Substitutions in a minibinder against cellulose synthase operon protein D

The target was cellulose synthase operon protein D from Enterobacterales, a protein associated with bacterial cellulose production. The site combined helical, strand and loop segments, with hydrophobic side chains lying among polar ones. All structures and outcomes here came from computer models of the binder with its target, so they are predictions and not measurements.

Target sequence: MSDLQQHALNYYRQQQLPSGWADLFGVIVNGMMDNAGEREGLAFLRHIGGQLAERYPLPAAVTVVDLEREINRVLSLFHWGCVDLRPYENRLEIYHLALPASVNSSGSVRWRMAMAAVLQGLYSRWLREQGGVESVPLSCEETDSESTLLFRYQH

Starting binder, 69 residues: PSPEERAAIELRNARVLARVIKRQYRRLFRRIAAAGEGSPRWRALIAELDRLDYDLRGLTPVQYFPLFP

The predicted pose of the binder on its target:
Amino acid sequence: MSDLQQHALNYYRQQQLPSGWADLFGVIVNGMMDNAGEREGLAFLRHIGGQLAERYPLPAAVTVVDLEREINRVLSLFHWGCVDLRPYENRLEIYHLALPASVNSSGSVRWRMAMAAVLQGLYSRWLREQGGVESVPLSCEETDSESTLLFRYQH
Amino acid sequence: PSPEERAAIELRNARVLARVIKRQYRRLFRRIAAAGEGSPRWRALIAELDRLDYDLRGLTPVQYFPLFP
């Protein structure tokens, strides 16, 4: 991706969420992690992601491609970007693209961690409902891109 | 057949399919390992691997998840 394309992408990522609500979420995350600790804050955010999945359940998908479409339908309602599902014989990879950005750059690392935790809970619950096994962990991997998260459903 | 019986049949069939698919992958991985990296044969085998991975997109979730319990 060119520098100009990345610059344009980052501009639009900052426009995805209403500023007041995005800022409120950031302040809540900061307070939670400052008072309970980062590990416990992230665990709670994963739980919240699961609750969000309960509120927005997916219909039984016809294929893995259809599952991607259904996830993207809900993410479009949220303005949270989109996913590209990549199935392999031993794992499922979920690329979350165009991750919303914090307008305040001083909180960008914690913002990314919080969004990753919420999404981890969201996707874990959705995959379980589609036939995944709870004993198979969903992990979040570091990527080269600020706008992309990689989740792996793998032993 | 009842809904429960239909689901059990579907899962049984998915597990059979999963074993077939895993066998295909094991066979392909052995052939890739035997080929010289970067050779024409190696590149052809990698293209076949990409095709197998792409085909997984057409499985139902019930068929897909048994590949890796």

In the starting model, the binder's first helix reached target Glu89, and its second lay against target Val65, Pro87 and Tyr88. A connecting loop hydrogen-bonded to the backbone of target Val64, and a short third helix met a surface that included target Leu92, Leu127 and Tyr153.

Mutant 1. The substitution p.Pro69Glu changed the binder's last residue, whose backbone hydrogen-bonded to target His155. The calculation favored it, and it became the running best. Glu69 only grazed target Val133, while binder Phe68 took over the backbone bond to His155 and binder Leu67 eased away from target Glu89. Removing the proline ring may have let the chain end settle more comfortably.

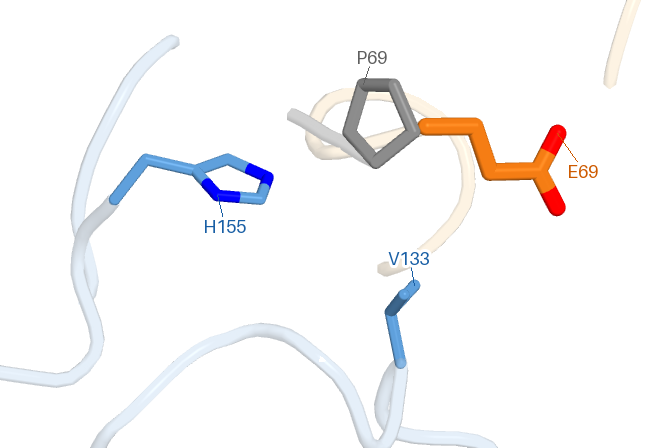
The p.Pro69Glu site, with the old side chain in gray, the new one in orange, and target Val133 and His155 in blue. In every panel, a dashed line is a polar contact in that particular model; a bond that most other predictions lack is treated as absent in the text.

Mutant 2. In the third helix, p.Pro66Ala replaced a residue with no lasting target contact. This mutant outperformed the running best in silico and took its place, carrying both substitutions forward. Ala66 made no lasting contact either, so any benefit was probably indirect. Proline lacks the amide hydrogen used in helical hydrogen bonds, and alanine may have better supported the helix that presented binder Phe65 and Phe68.

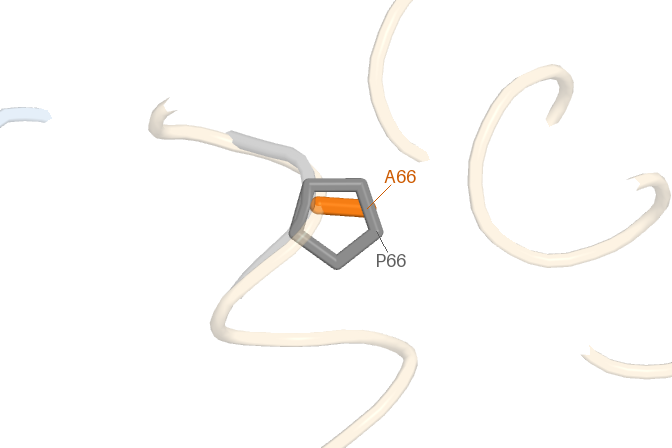
The p.Pro66Ala site, with no target residue near enough to draw.

Mutant 3. Next, p.Glu69Arg reversed the charge of the terminal side chain, which had been brushing target Val133. The calculation found little difference, and Glu69 stayed. Arg69 rested on Val133 and hydrogen-bonded to the backbone of target Gly131. That opposite charges fared alike suggested the earlier gain here came from losing proline.

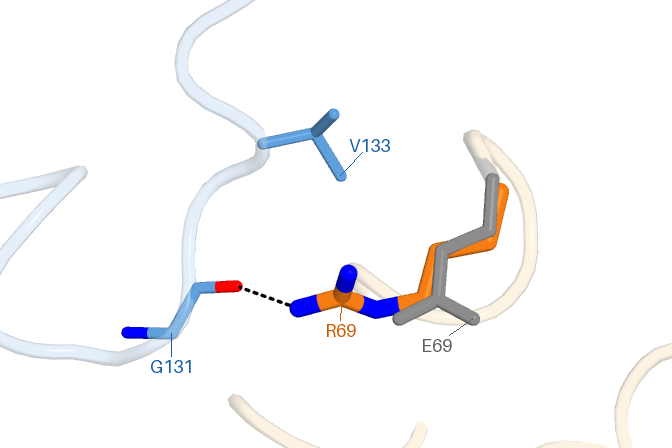
The p.Glu69Arg site with target Gly131 and Val133.

Mutant 4. Binder Leu56, in the second helix, lay against target Pro87 and Tyr88 before p.Leu56Ile. The mutant underperformed in silico and was dropped. Ile56 touched the same residues, so the contacts did not explain the loss. Isoleucine branches closer to the backbone, which may have suited the helix or the local fit less well.

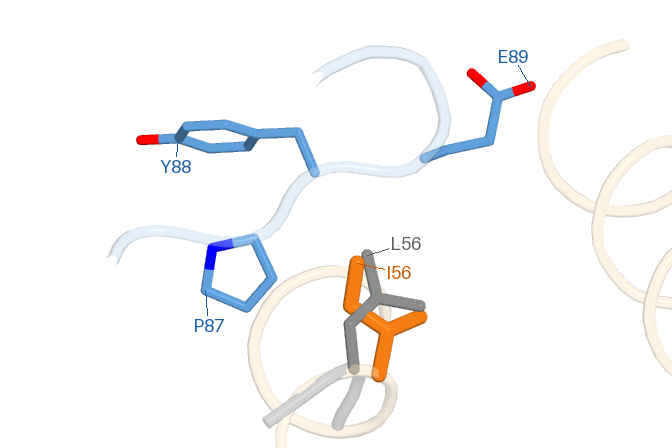
The p.Leu56Ile site with target Pro87, Tyr88 and Glu89.

Mutant 5. With p.Phe65Tyr, a hydroxyl was added to a third-helix ring nestled against target Leu127, Gln130, Gly131, Gly132 and Tyr153. The calculation strongly disfavored it, and Phe65 was retained. Tyr65 traded packing on Leu127 for a hydrogen bond to its backbone, and binder Arg57 gained a salt bridge to target Glu68. The pocket probably had little room for a hydroxyl, whose removal from water may also have cost more than the bond repaid.

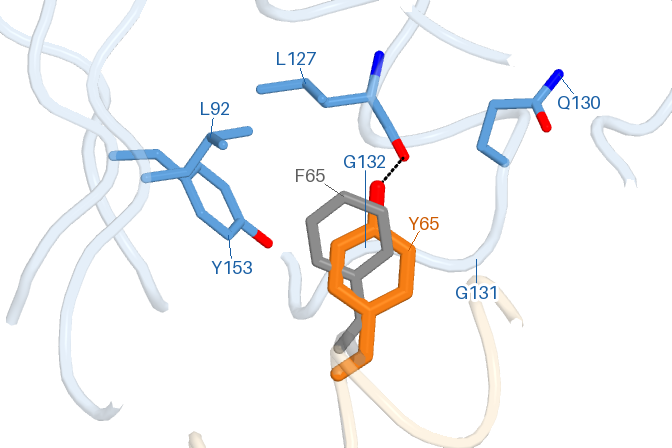
The p.Phe65Tyr site with target Leu92, Leu127, Gln130, Gly131, Gly132 and Tyr153.

Mutant 6. Along the same helix, p.Phe68Trp enlarged a residue that contacted target Asn90, Arg91 and Tyr153 and formed a backbone bond to target His155. It underperformed by a wide margin in silico and was discarded. Trp68 kept those contacts and reached target Leu92 and Val136, and the bridge from binder Arg57 to target Glu68 appeared again. However, binder Phe65 lost its packing on target Leu127, suggesting that the larger ring had shifted its neighbor's seating.

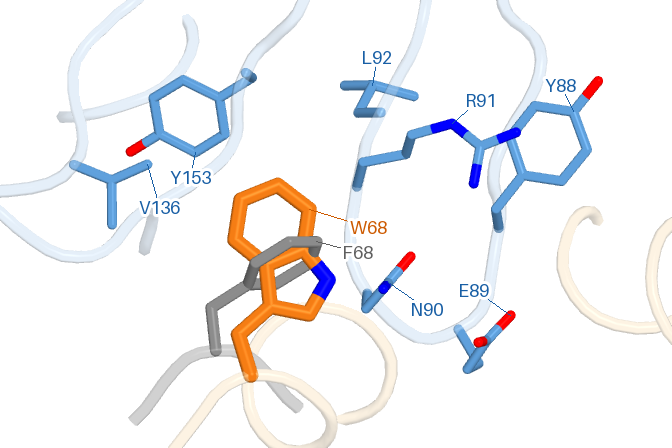
The p.Phe68Trp site with target residues including Asn90, Arg91, Leu92, Val136 and Tyr153.

Mutant 7. In the connecting loop, p.Thr60Ser trimmed a residue that skimmed target Val62 and Thr63. The calculation was indifferent, leaving the running best unchanged. Ser60 made the same faint contacts, so the threonine methyl apparently contributed little.

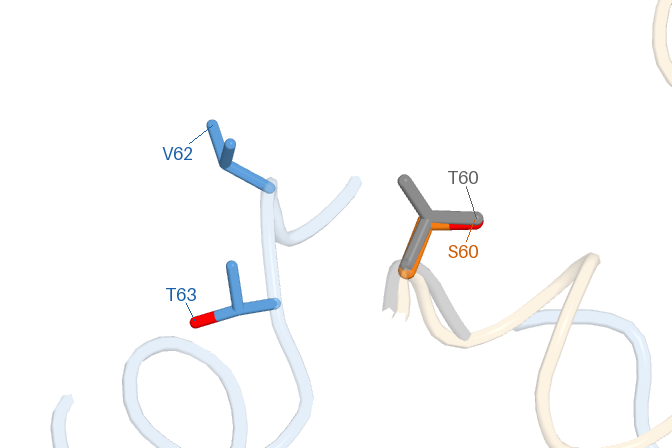
The p.Thr60Ser site with target Val62 and Thr63.

Mutant 8. Binder Tyr64, in the third helix, leaned on target Val64, Pro87 and Leu92 and hydrogen-bonded to the backbones of target Tyr88 and Arg91; p.Tyr64Phe removed its hydroxyl. The mutant performed comparably in silico and was not adopted. Phe64 kept the packing without the hydrogen bonds, which perhaps had only replaced bonds otherwise made with water.

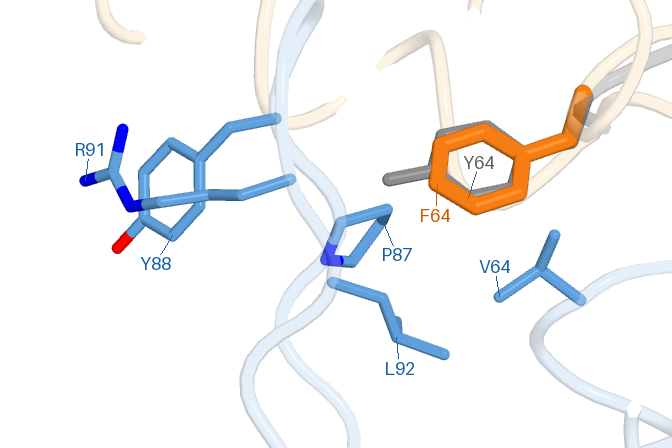
The p.Tyr64Phe site with target Val64, Pro87, Tyr88, Arg91 and Leu92.

Mutant 9. At the same position, p.Tyr64Leu removed both the hydroxyl and the ring that rested on target Val64, Pro87 and Leu92. The calculation had no clear preference, so Tyr64 remained. Leu64 held on to Val64 and Leu92 only. Binder Phe68 gained packing on target Glu89 and Leu92 but lost its bond to target His155, while binder Arg57 paired with target Glu68. A smaller hydrophobic side chain seemed sufficient, possibly helped by these adjustments.

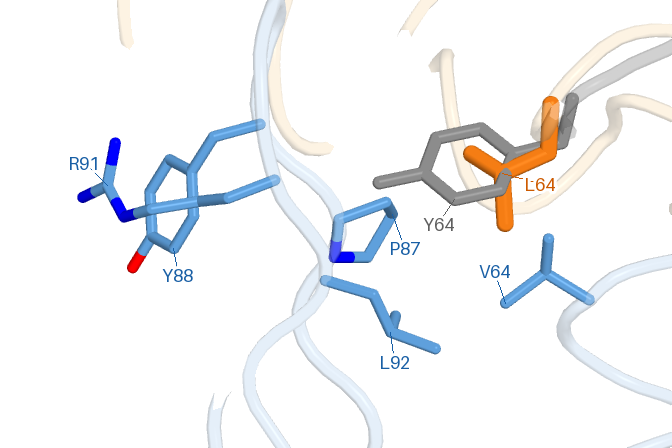
The p.Tyr64Leu site with target Val64, Pro87, Tyr88, Arg91 and Leu92.

Mutant 10. The substitution p.Asp53Asn neutralized a second-helix residue that touched target Tyr88 and sat near the like charge of target Glu89. It came out level in silico and was not kept. Asn53 preserved the Tyr88 contact without the repulsion, which had presumably been weak or screened by water.

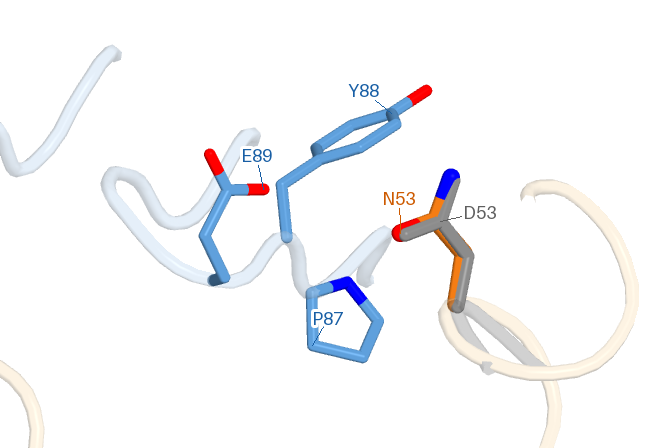
The p.Asp53Asn site with target Pro87, Tyr88 and Glu89.

Mutant 11. In the first helix, p.Phe29Gln replaced a ring lying against target Glu89. The calculation neither favored nor disfavored this, and the running best stood. Gln29 had no persistent target contact, implying that the original packing was dispensable.

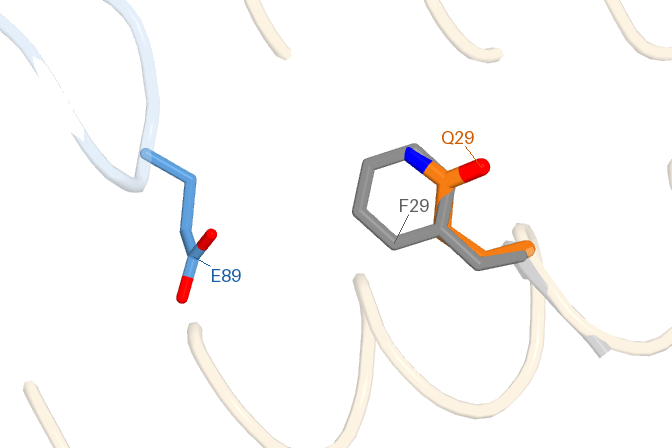
The p.Phe29Gln site with target Glu89.

Mutant 12. Binder Leu59, in the loop, formed a backbone-to-backbone hydrogen bond with target Val64 before p.Leu59Ile. Performance in silico was similar, and leucine stayed. Ile59 kept the bond, as expected for a main-chain interaction. Elsewhere, binder Phe65 gained contact with target Leu92, and binder Pro61 lost contact with target Gln130.

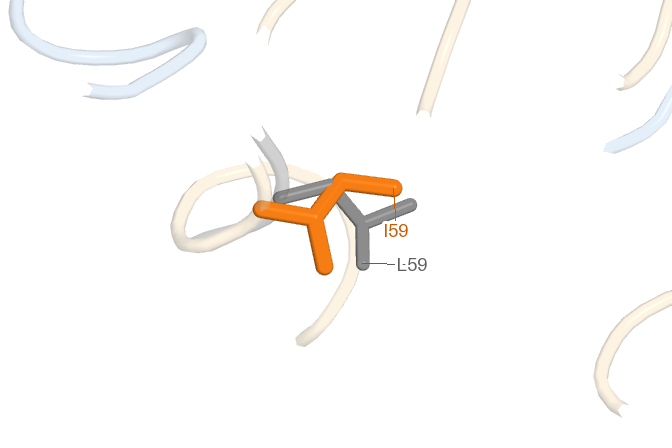
The p.Leu59Ile site, with no target residue close enough to show.

Mutant 13. Then p.Leu59His put a polar ring at the same position, whose backbone bonded to target Val64. The calculation rated it on a par with the running best, which was retained. The bond survived again, supporting the inference that backbone placement mattered more here than side-chain identity.

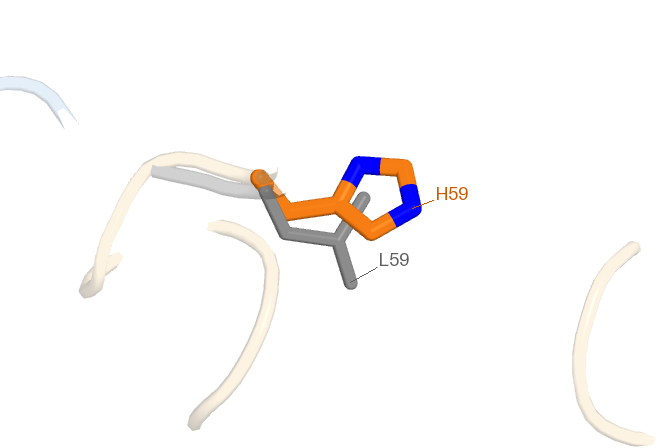
The p.Leu59His site, where no target residue lay near enough to draw.

Mutant 14. With p.Phe29Lys, a positive charge replaced the ring beside target Glu89. No clear change emerged in silico, and the substitution was set aside. Lys29 formed a salt bridge with Glu89, but such pairs often yield little when water competes for both charges.

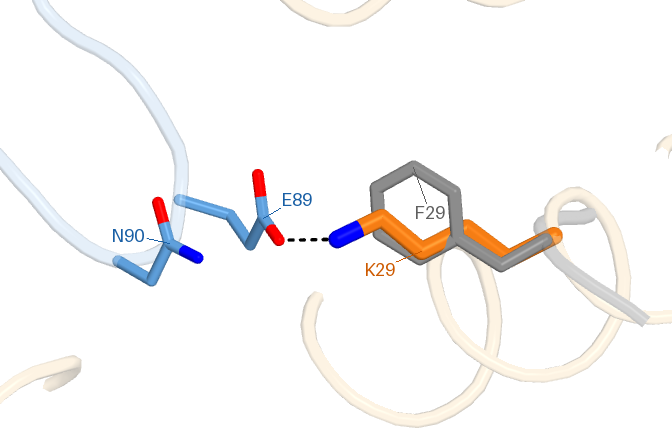
The p.Phe29Lys site with target Glu89 and Asn90.

Mutant 15. At the start of the third helix, p.Pro61Thr replaced a residue touching target Ala61, Thr63 and Gln130. The calculation judged it roughly equivalent, so Pro61 stayed. Of those partners, Thr61 kept only Ala61, hydrogen-bonding to its backbone, and it added a main-chain bond to target Val62. Binder Lys22 gained packing, a backbone hydrogen bond and a salt bridge at target Glu89. Meanwhile binder Arg57 lost its bond to target Val64, and binder Phe65 its packing on target Leu127. The gains and losses may have canceled.

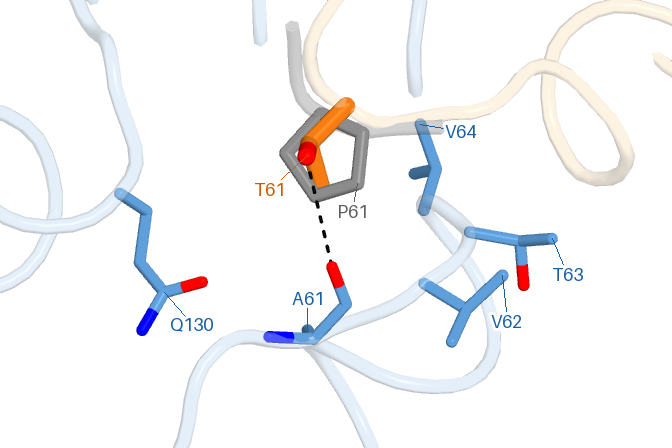
The p.Pro61Thr site with target Ala61, Val62, Thr63, Val64 and Gln130.

Mutant 16. The substitution p.Phe29Tyr added a hydroxyl to the ring resting on target Glu89. It matched the running best in silico without replacing it. Tyr29 hydrogen-bonded to Glu89, but as with glutamine and lysine, the form of this contact seemed to matter little.

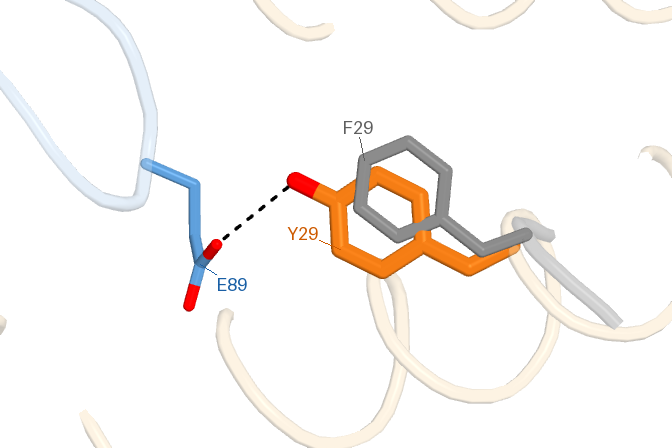
The p.Phe29Tyr site with target Glu89.

Mutant 17. Early in the first helix, p.Glu10Ala removed a charge that made no regular target contact. The calculation registered no real change, and Glu10 remained. Ala10 likewise stayed clear of the target, consistent with a position outside the interface.

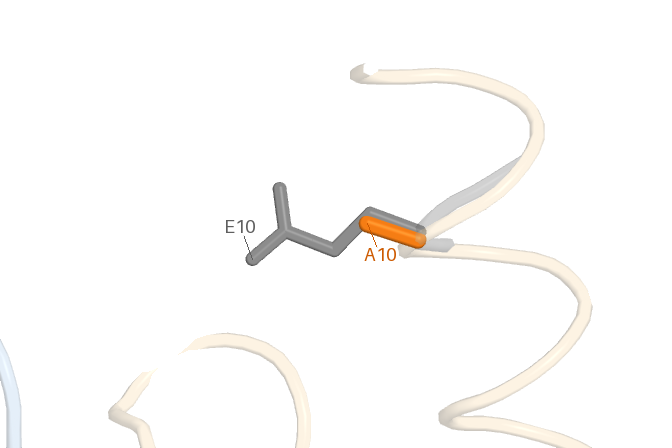
The p.Glu10Ala site, with no target residue within drawing range.

Mutant 18. In the third helix, p.Leu67Met changed a side chain that only brushed target Glu89. The mutant held even in silico and was not carried forward. Met67 packed against Glu89 as binder Phe29 lost that contact. Binder Lys22 also formed a salt bridge to Glu89, and binder Phe65 reached target Leu92. Rearranging contacts around this glutamate again appeared to bring little.

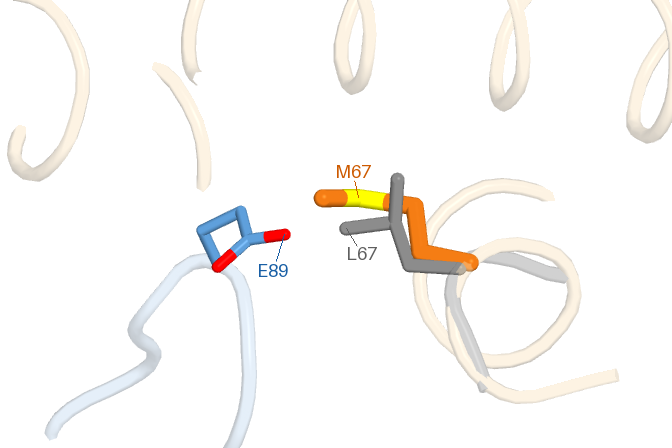
The p.Leu67Met site with target Glu89.

The overall best was mutant 2, carrying p.Pro66Ala and p.Pro69Glu. It far outperformed the starting design in silico, and its interface was predicted with confidence.

Final binder: PSPEERAAIELRNARVLARVIKRQYRRLFRRIAAAGEGSPRWRALIAELDRLDYDLRGLTPVQYFALFE

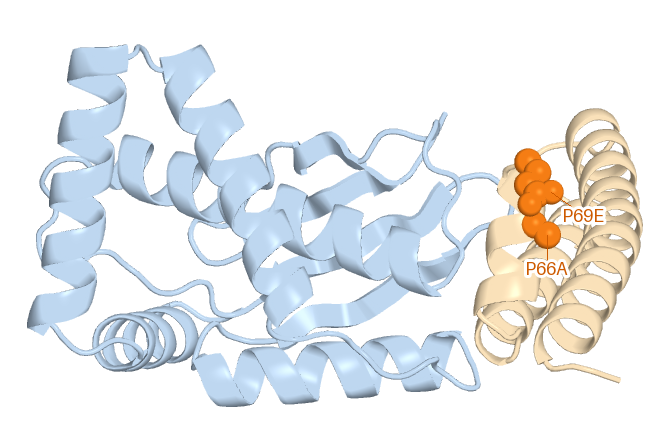
The final complex, with the target in pale blue, the binder in pale orange, and the side chains that differ from the start as orange spheres.

For this target, the predictions favored a closely fitted hydrophobic face on the binder's third helix. They preferred phenylalanine at binder position 65, against target Leu127 and Tyr153, and at position 68, against target Asn90, Arg91 and Tyr153. A hydroxyl at the former or a larger ring at the latter was heavily penalized despite new contacts. Binder position 56 did better with leucine than isoleucine against target Pro87 and Tyr88, whereas position 64 accepted tyrosine, phenylalanine or leucine over target Val64 and Leu92. Binder Arg57 and Leu59 supplied backbone bonds around target Val64, and the side chain at 59 could vary. Extra salt bridges and hydrogen bonds to target Glu89 brought no predicted advantage. The calculations favored keeping the closely fitted side chains and avoiding proline at binder positions 66 and 69.